# Editing a Minibinder Against a Kribbella DUF4397 Protein

The target was a DUF4397 domain-containing protein from Kribbella, and the sequence used may represent just one domain. Its binding site lay mostly on β-strands, where nonpolar side chains sit among polar residues and arginines.

Target sequence: MDGQDSGVPVDAVRAGPGQFRLAAERVEIDLLFATGGQTFRVISRPVDIGSGRYLVTVAVVAGPGAGSQLTVQVQVGSRLNRGRP

Starting binder, 94 residues: MKKLKLEKANYYDENLEEQIKALDLSKEVLKEALEKKDEILNSFGGFKTYDYDKDGYKVVIFFDEEDDSPNSAEVFVVKDDKLVANFDFRIEEQ

Here is the predicted structure of the unmutated complex.
Amino acid sequence: MDGQDSGVPVDAVRAGPGQFRLAAERVEIDLLFATGGQTFRVISRPVDIGSGRYLVTVAVVAGPGAGSQLTVQVQVGSRLNRGRP
Amino acid sequence: MKKLKLEKANYYDENLEEQIKALDLSKEVLKEALEKKDEILNSFGGFKTYDYDKDGYKVVIFFDEEDDSPNSAEVFVVKDDKLVANFDFRIEEQ
């Protein structure tokens, strides 16, 4: 295992350390991302709220509040930290 | 004392508009702004969030803060995984 979540070559994902740029097609169930010491997994189908934004329900899978859920906005084109499986 | 001012309202399904108005969302938003309920992941993306189900709708509230006090709220109303309304509120001290 190369330690990357997609198996793409390292050069293809070098845009930032452990980050990716959110594309619309990646806003789907099982997307993993991290911020603020927490890792989140998308557990709902996205709701398009316009202007490249989506509402998704996420589960906290690591860090403070693990096992809880919340609904958040994600923005297509934003940079997100990769979540570790 | 905090007071809400509705700044924007969009309805995306005219058949649901009356039902959505009956939810009295300004009262619910004001309640949450005053109580500052402990939300497990309220630091995600820099917003404090609150969501609940009411009368078959999922209501999602995002507060923006200034000086550790809510100053605005963005509200989304979802039914059957589709956005059916959204509102922007300004939160003012009286």

All structures here were modeled, and every binding outcome was computed from them rather than measured. Each mutant was made from, and compared with, the best design so far, called the reference.

In the starting complex, binder F62, F76, V78 and L83 covered a nonpolar stretch including target V47, I49, L55 and V72. Binder D51 and K58 hydrogen-bonded to target T71, while binder E74 and D81 paired with target R53 and R45, respectively.

## Mutant 1: I40V, F76I, D81I

The predicted interaction with the target was essentially unaffected, and the reference stayed. Binder strand residue 76 still packed against target I49 and L55 as isoleucine, while helix residue 40 remained out of contact. In a binder loop, I81 gave up the salt bridge to target R45 and only grazed target V47. The pose shifted, yet neither that bridge nor the ring at 76 appeared indispensable.

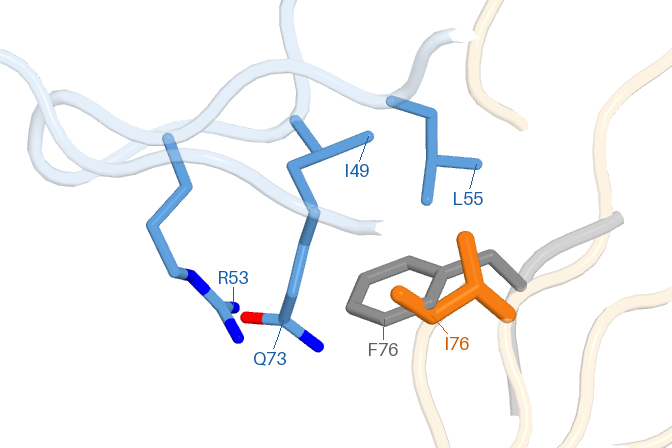
F76I is shown with target I49, R53, L55 and Q73, with the old side chain gray, the new one orange and target residues blue. Dashes in these pictures mark polar contacts in a single prediction; the text follows the consensus of the predictions, so the two can differ.

## Mutant 2: T49P, F62Y, K82W

These edits probably brought a large loss in predicted affinity. No reliable pose emerged. Binder F62 had rested on target L55, V72 and Q73, whereas T49 and K82 had scarcely reached the target. Proline can disrupt a strand, and tyrosine may have brought a hydroxyl into nonpolar surroundings, but the effects could not be separated.

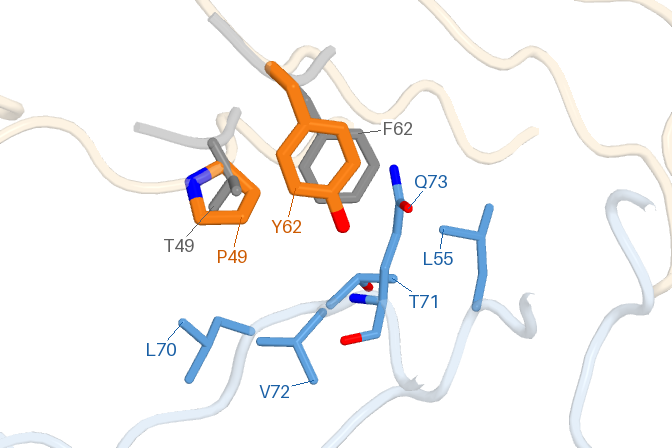
F62Y and T49P are shown with target L55, L70, T71, V72 and Q73.

## Mutant 3: E74A, D81N, K82Y

This variant was modeled as a severely compromised binder, with no dependable pose. It removed the binder charges that had paired with target R53 and R45. Since mutant 1 had tolerated an uncharged residue 81, suspicion fell more on E74A, although K82Y could have contributed.

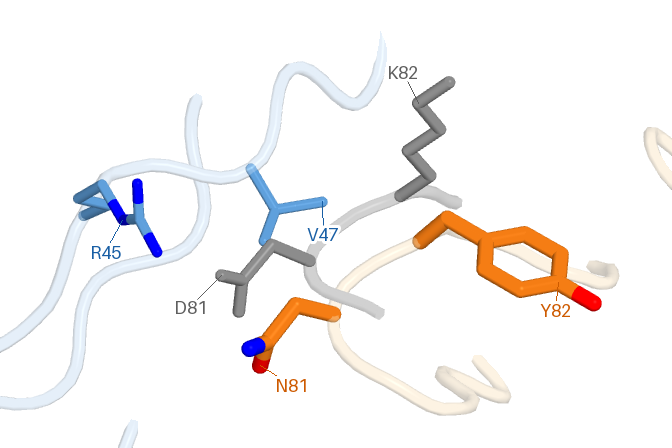
D81N and K82Y are shown with target R45 and V47, with the variant laid onto the earlier design's pose.

## Mutant 4: L41V, F62D, E74D

Predicted binding after these edits was sharply reduced. Binder D62 hydrogen-bonded to target Q73 but lost the phenylalanine's packing on target L55 and V72. Binder D74, one methylene shorter than glutamate, no longer reached target R53, and helix residue 41 made no contact either way. A new hydrogen bond apparently could not repay the lost packing and salt bridge.

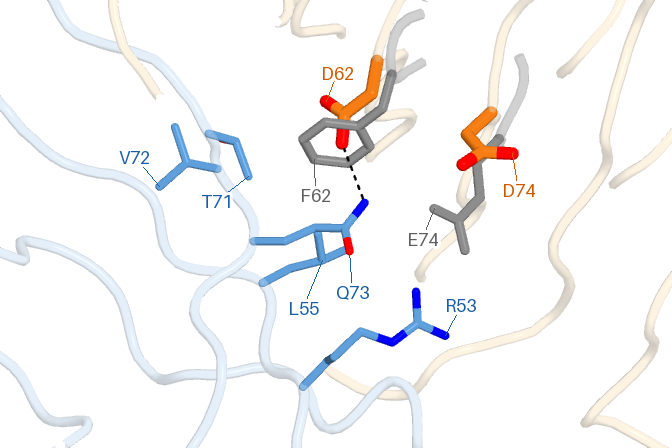
F62D and E74D are shown with target R53, L55, T71, V72 and Q73.

## Mutant 5: F44E, F62T, F76W

It would seem that these edits left predicted affinity far lower. Binder loop residue F44 had lain against target F33, T35, F40 and V72, but glutamate merely brushed target Q38 and P64. Binder T62 made no lasting contact, although W76 kept target I49 and L55. The pose moved, and binder K58 lost its hydrogen bond to target T71. Removing two packed rings together was a plausible cause.

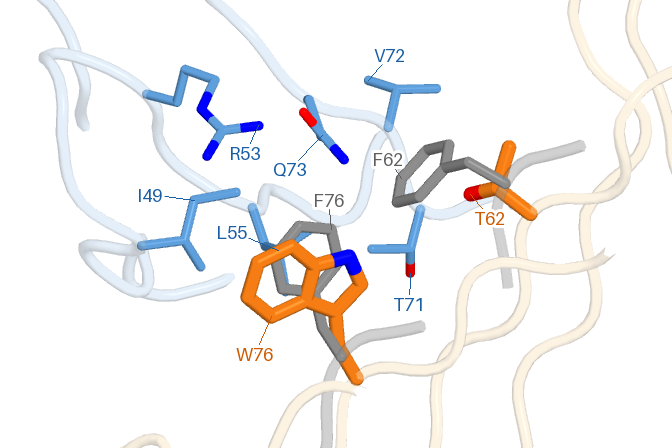
F76W and F62T are shown with target I49, R53, L55, T71, V72 and Q73.

## Mutant 6: K58Y, E74W

The modeled interaction suffered badly, and no pose could be trusted. Binder K58 had hydrogen-bonded to target T57 and T71, and binder E74 had paired with target R53. Bulky rings on these neighboring strands probably could not reproduce the contacts of flexible, charged side chains.

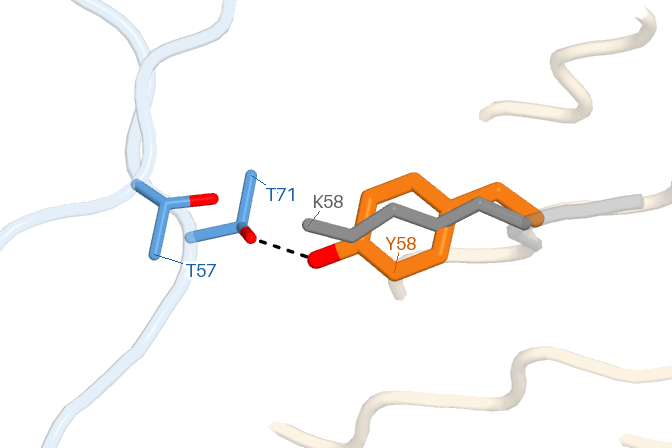
K58Y is shown with target T57 and T71.

## Mutant 7: F44P, F47L, D81E

The computed result was a probable gain in affinity. Binder P44 abandoned the phenylalanine's contacts and only skimmed target G65. In the same loop, however, L47 packed against target F20 and L70, where F47 had made no steady contact. Binder E81 preserved the salt bridge to target R45, while binder F62 and F76 extended their packing to target T71 and Q73, respectively.

Proline may have reshaped the loop so that leucine could settle on a nonpolar patch, though no edit was tested alone. All three were carried forward in the new reference.

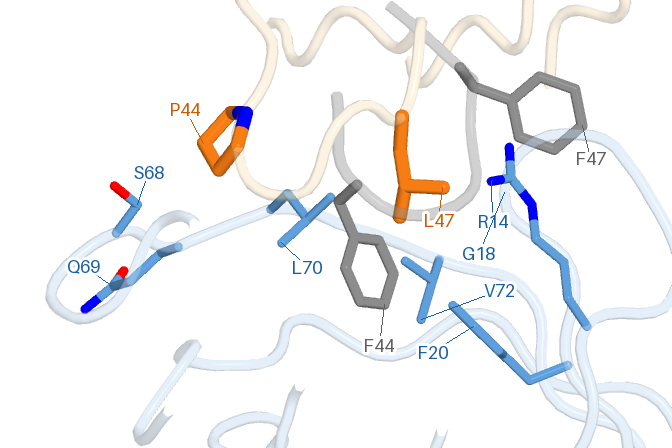
F44P and F47L are shown near target G18, F20, L70 and V72, with the old binder laid onto the new pose.

## Mutant 8: T49L, F62S, L83V

This variant was predicted to be a much poorer binder. On the binder's strands, L49 gained packing against target T71 and V72, and V83 added target V47 while keeping I49. However, S62 lost everything the ring had covered: target G18, L55, T71, V72 and Q73. The pose shifted, and binder K58 and E74 lost hydrogen bonds. Packing added nearby apparently could not replace the central ring.

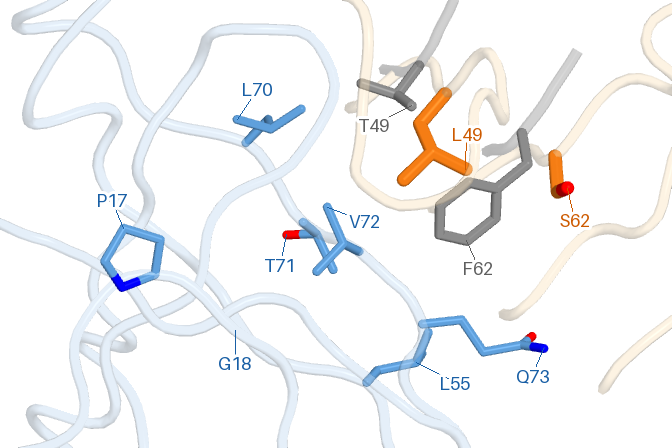
F62S and T49L are shown with target G18, L55, L70, T71, V72 and Q73.

## Mutant 9: K58H, F76Y

Computed binding fell steeply, leaving no credible pose. Histidine may have been too short to reproduce binder K58's hydrogen bond to target T71. Tyrosine added a hydroxyl to the binder ring that had packed on target I49, L55 and Q73. Either edit could have been responsible.

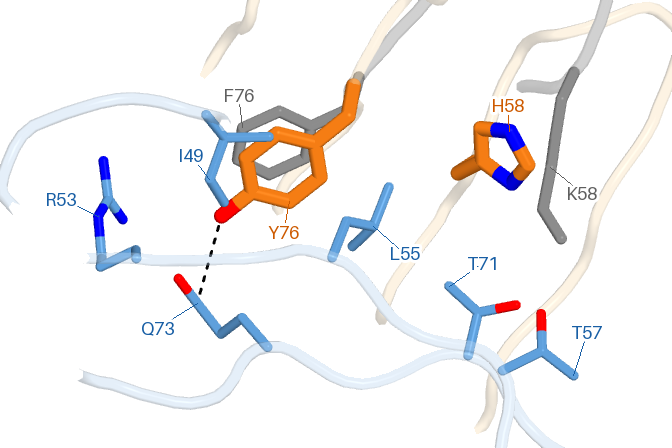
F76Y and K58H are shown with target I49, L55, T57, T71 and Q73.

## Mutant 10: L41I, D51E

These edits appeared to leave predicted affinity where it was, and the reference stood. Binder strand residue D51 had packed against target T71 and hydrogen-bonded to both its side chain and backbone. Glutamate kept only the side-chain bond, which seemingly sufficed. Binder residue 41 remained off the interface.

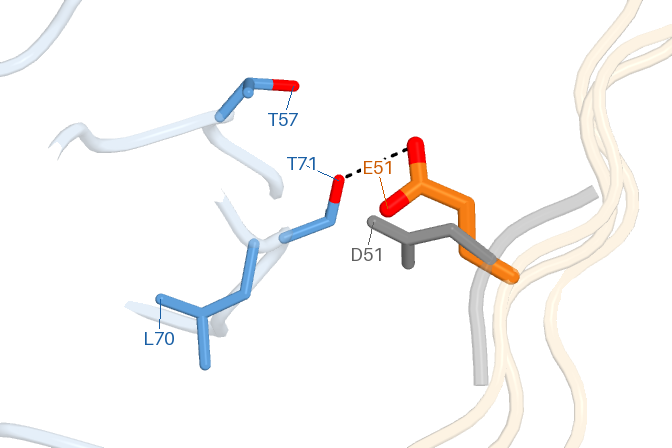
D51E is shown with target T57, L70 and T71.

## Mutant 11: F62I, E81M

The predicted interaction suffered heavily. Binder I62 retained only target Q73, and binder E74 and F76 lost their contacts with that residue. Binder M81 traded the salt bridge for packing on target R45 and V47. Because a nonpolar residue 81 had been tolerated earlier, the likelier problem was that branched isoleucine could not cover the surface a flat ring had.

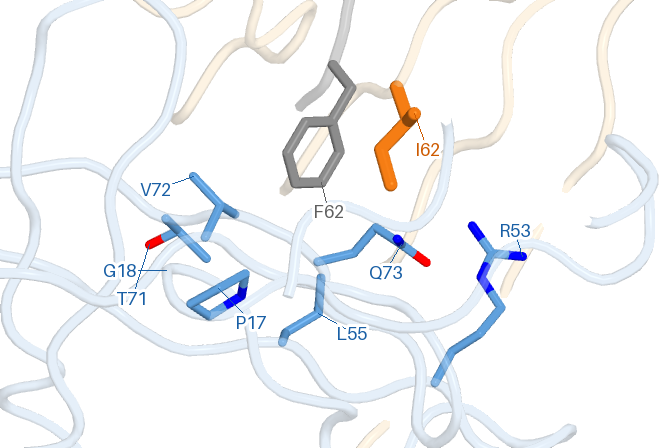
F62I is shown with target G18, L55, T71, V72 and Q73.

## Mutant 12: L16S, K37E, D51E

The prediction indicated probably no real difference in affinity, so nothing was carried forward. Binder helix positions 16 and 37 had no steady target contact before or after. Binder E51 this time held both the backbone and side chain of target T71, again suggesting that either acidic residue suited the position.

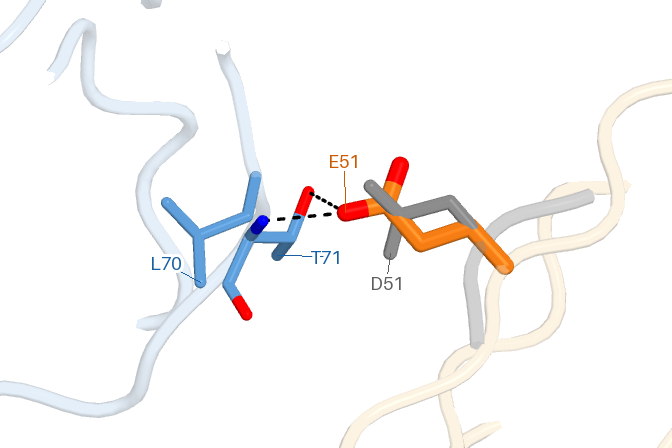
D51E is shown with target L70 and T71.

## Mutant 13: K36F, N86S

This variant was modeled as a binder equivalent to the reference, which was retained. Neither binder helix position 36 nor strand position 86 engaged the target. Elsewhere, binder T49 gained a hydrogen bond to the backbone of target T71 as binder D51 lost one, an exchange that may have roughly balanced.

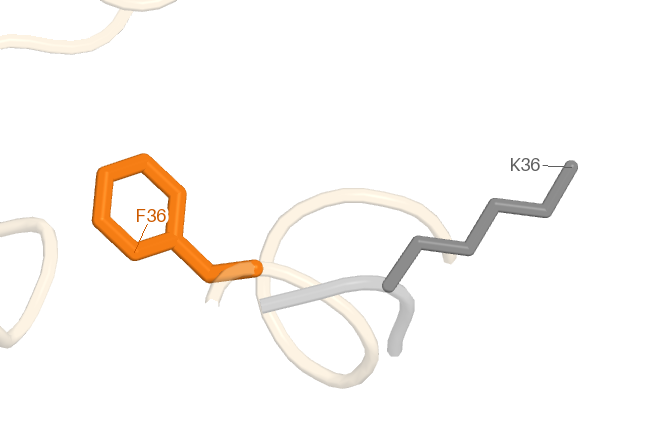
K36F is shown with the old binder laid onto the new pose and no target residue close enough to draw.

## Mutant 14: E17D, R90K

Predicted binding was about the same, and the reference was kept. Both edits preserved charge, one in a binder helix and one in a strand, at positions without steady target contact. They offered little that could alter the interface.

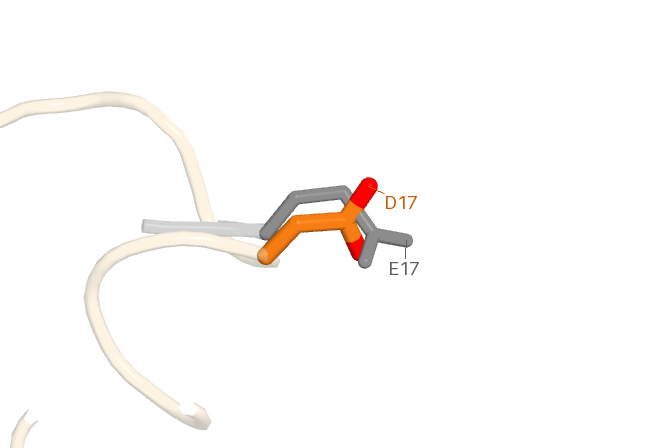
E17D is shown with no target residue near enough to appear.

## Mutant 15: F62L, E81F

These edits seemed to leave computed affinity much lower. Binder L62 only grazed target R53 and Q73, and binder E74 and F76 again lost hold of target Q73. Binder F81 lay against target R45 in place of the salt bridge. As with isoleucine, nonpolar character alone was apparently insufficient at 62.

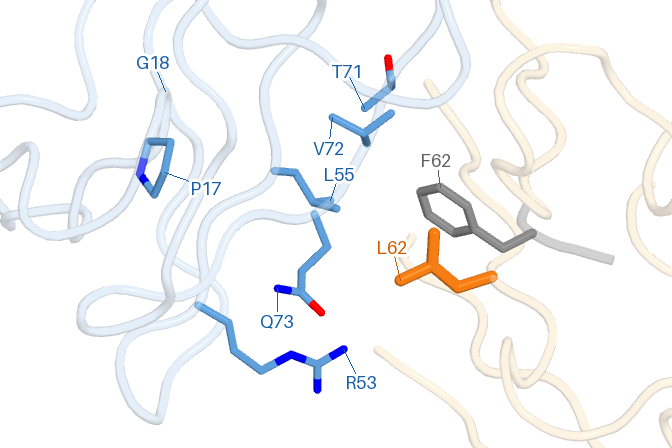
F62L is shown with target G18, R53, L55, T71, V72 and Q73.

## Mutant 16: K37E, S43Q

The predicted interaction benefited, and both edits entered the reference. Binder E37 remained out of contact, and loop residue Q43 lightly touched target L70, which serine had not. Nearby, binder L47 gained a backbone-to-backbone hydrogen bond with target G18, binder K48 packed on target P17, and binder D51 on target L70. K37E had been part of the neutral mutant 12, so S43Q was the likelier contributor, perhaps by repositioning the loop, but it was never tested alone.

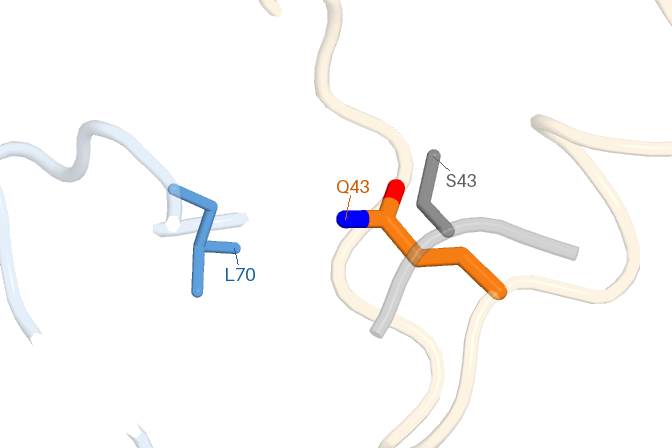
S43Q is shown with target L70.

## What the Target Wanted

Mutant 16 was the best design overall, carrying K37E, S43Q, F44P, F47L and D81E, and was predicted to bind far better than the start.

Final binder: MKKLKLEKANYYDENLEEQIKALDLSKEVLKEALEKEDEILNQPGGLKTYDYDKDGYKVVIFFDEEDDSPNSAEVFVVKDEKLVANFDFRIEEQ

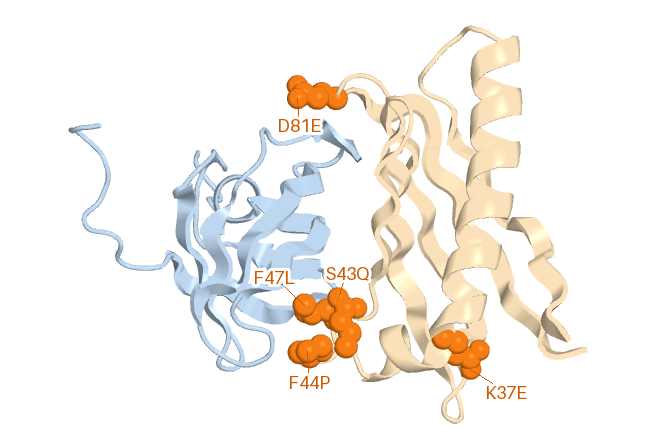
The whole final complex is shown with the target pale blue, the binder pale orange and side chains differing from the start as orange spheres.

The predictions favored phenylalanine at binder 62, spread over target G18, L55 and T71 through Q73. Every replacement fared much worse, though always alongside other edits. Nonpolar binder residues 76, 78 and 83 covered target V47, I49 and L55, with isoleucine tolerated at 76.

Around this core, the models favored lysine at binder 58 and either acid at 51 for target T71, plus glutamate at 74 to reach target R53. The salt bridge from binder 81 to target R45 seemed more dispensable.

Both predicted gains involved the binder loop from 43 to 48. In the final model, binder P44 rested on target P64 and G65, the backbone of binder G45 and G46 hydrogen-bonded to target R14, and binder L47 packed on target F20 and L70. The predictions favored preserving that loop and avoiding smaller or more polar residues at 62, rings at 58, and shorter or uncharged side chains at 74.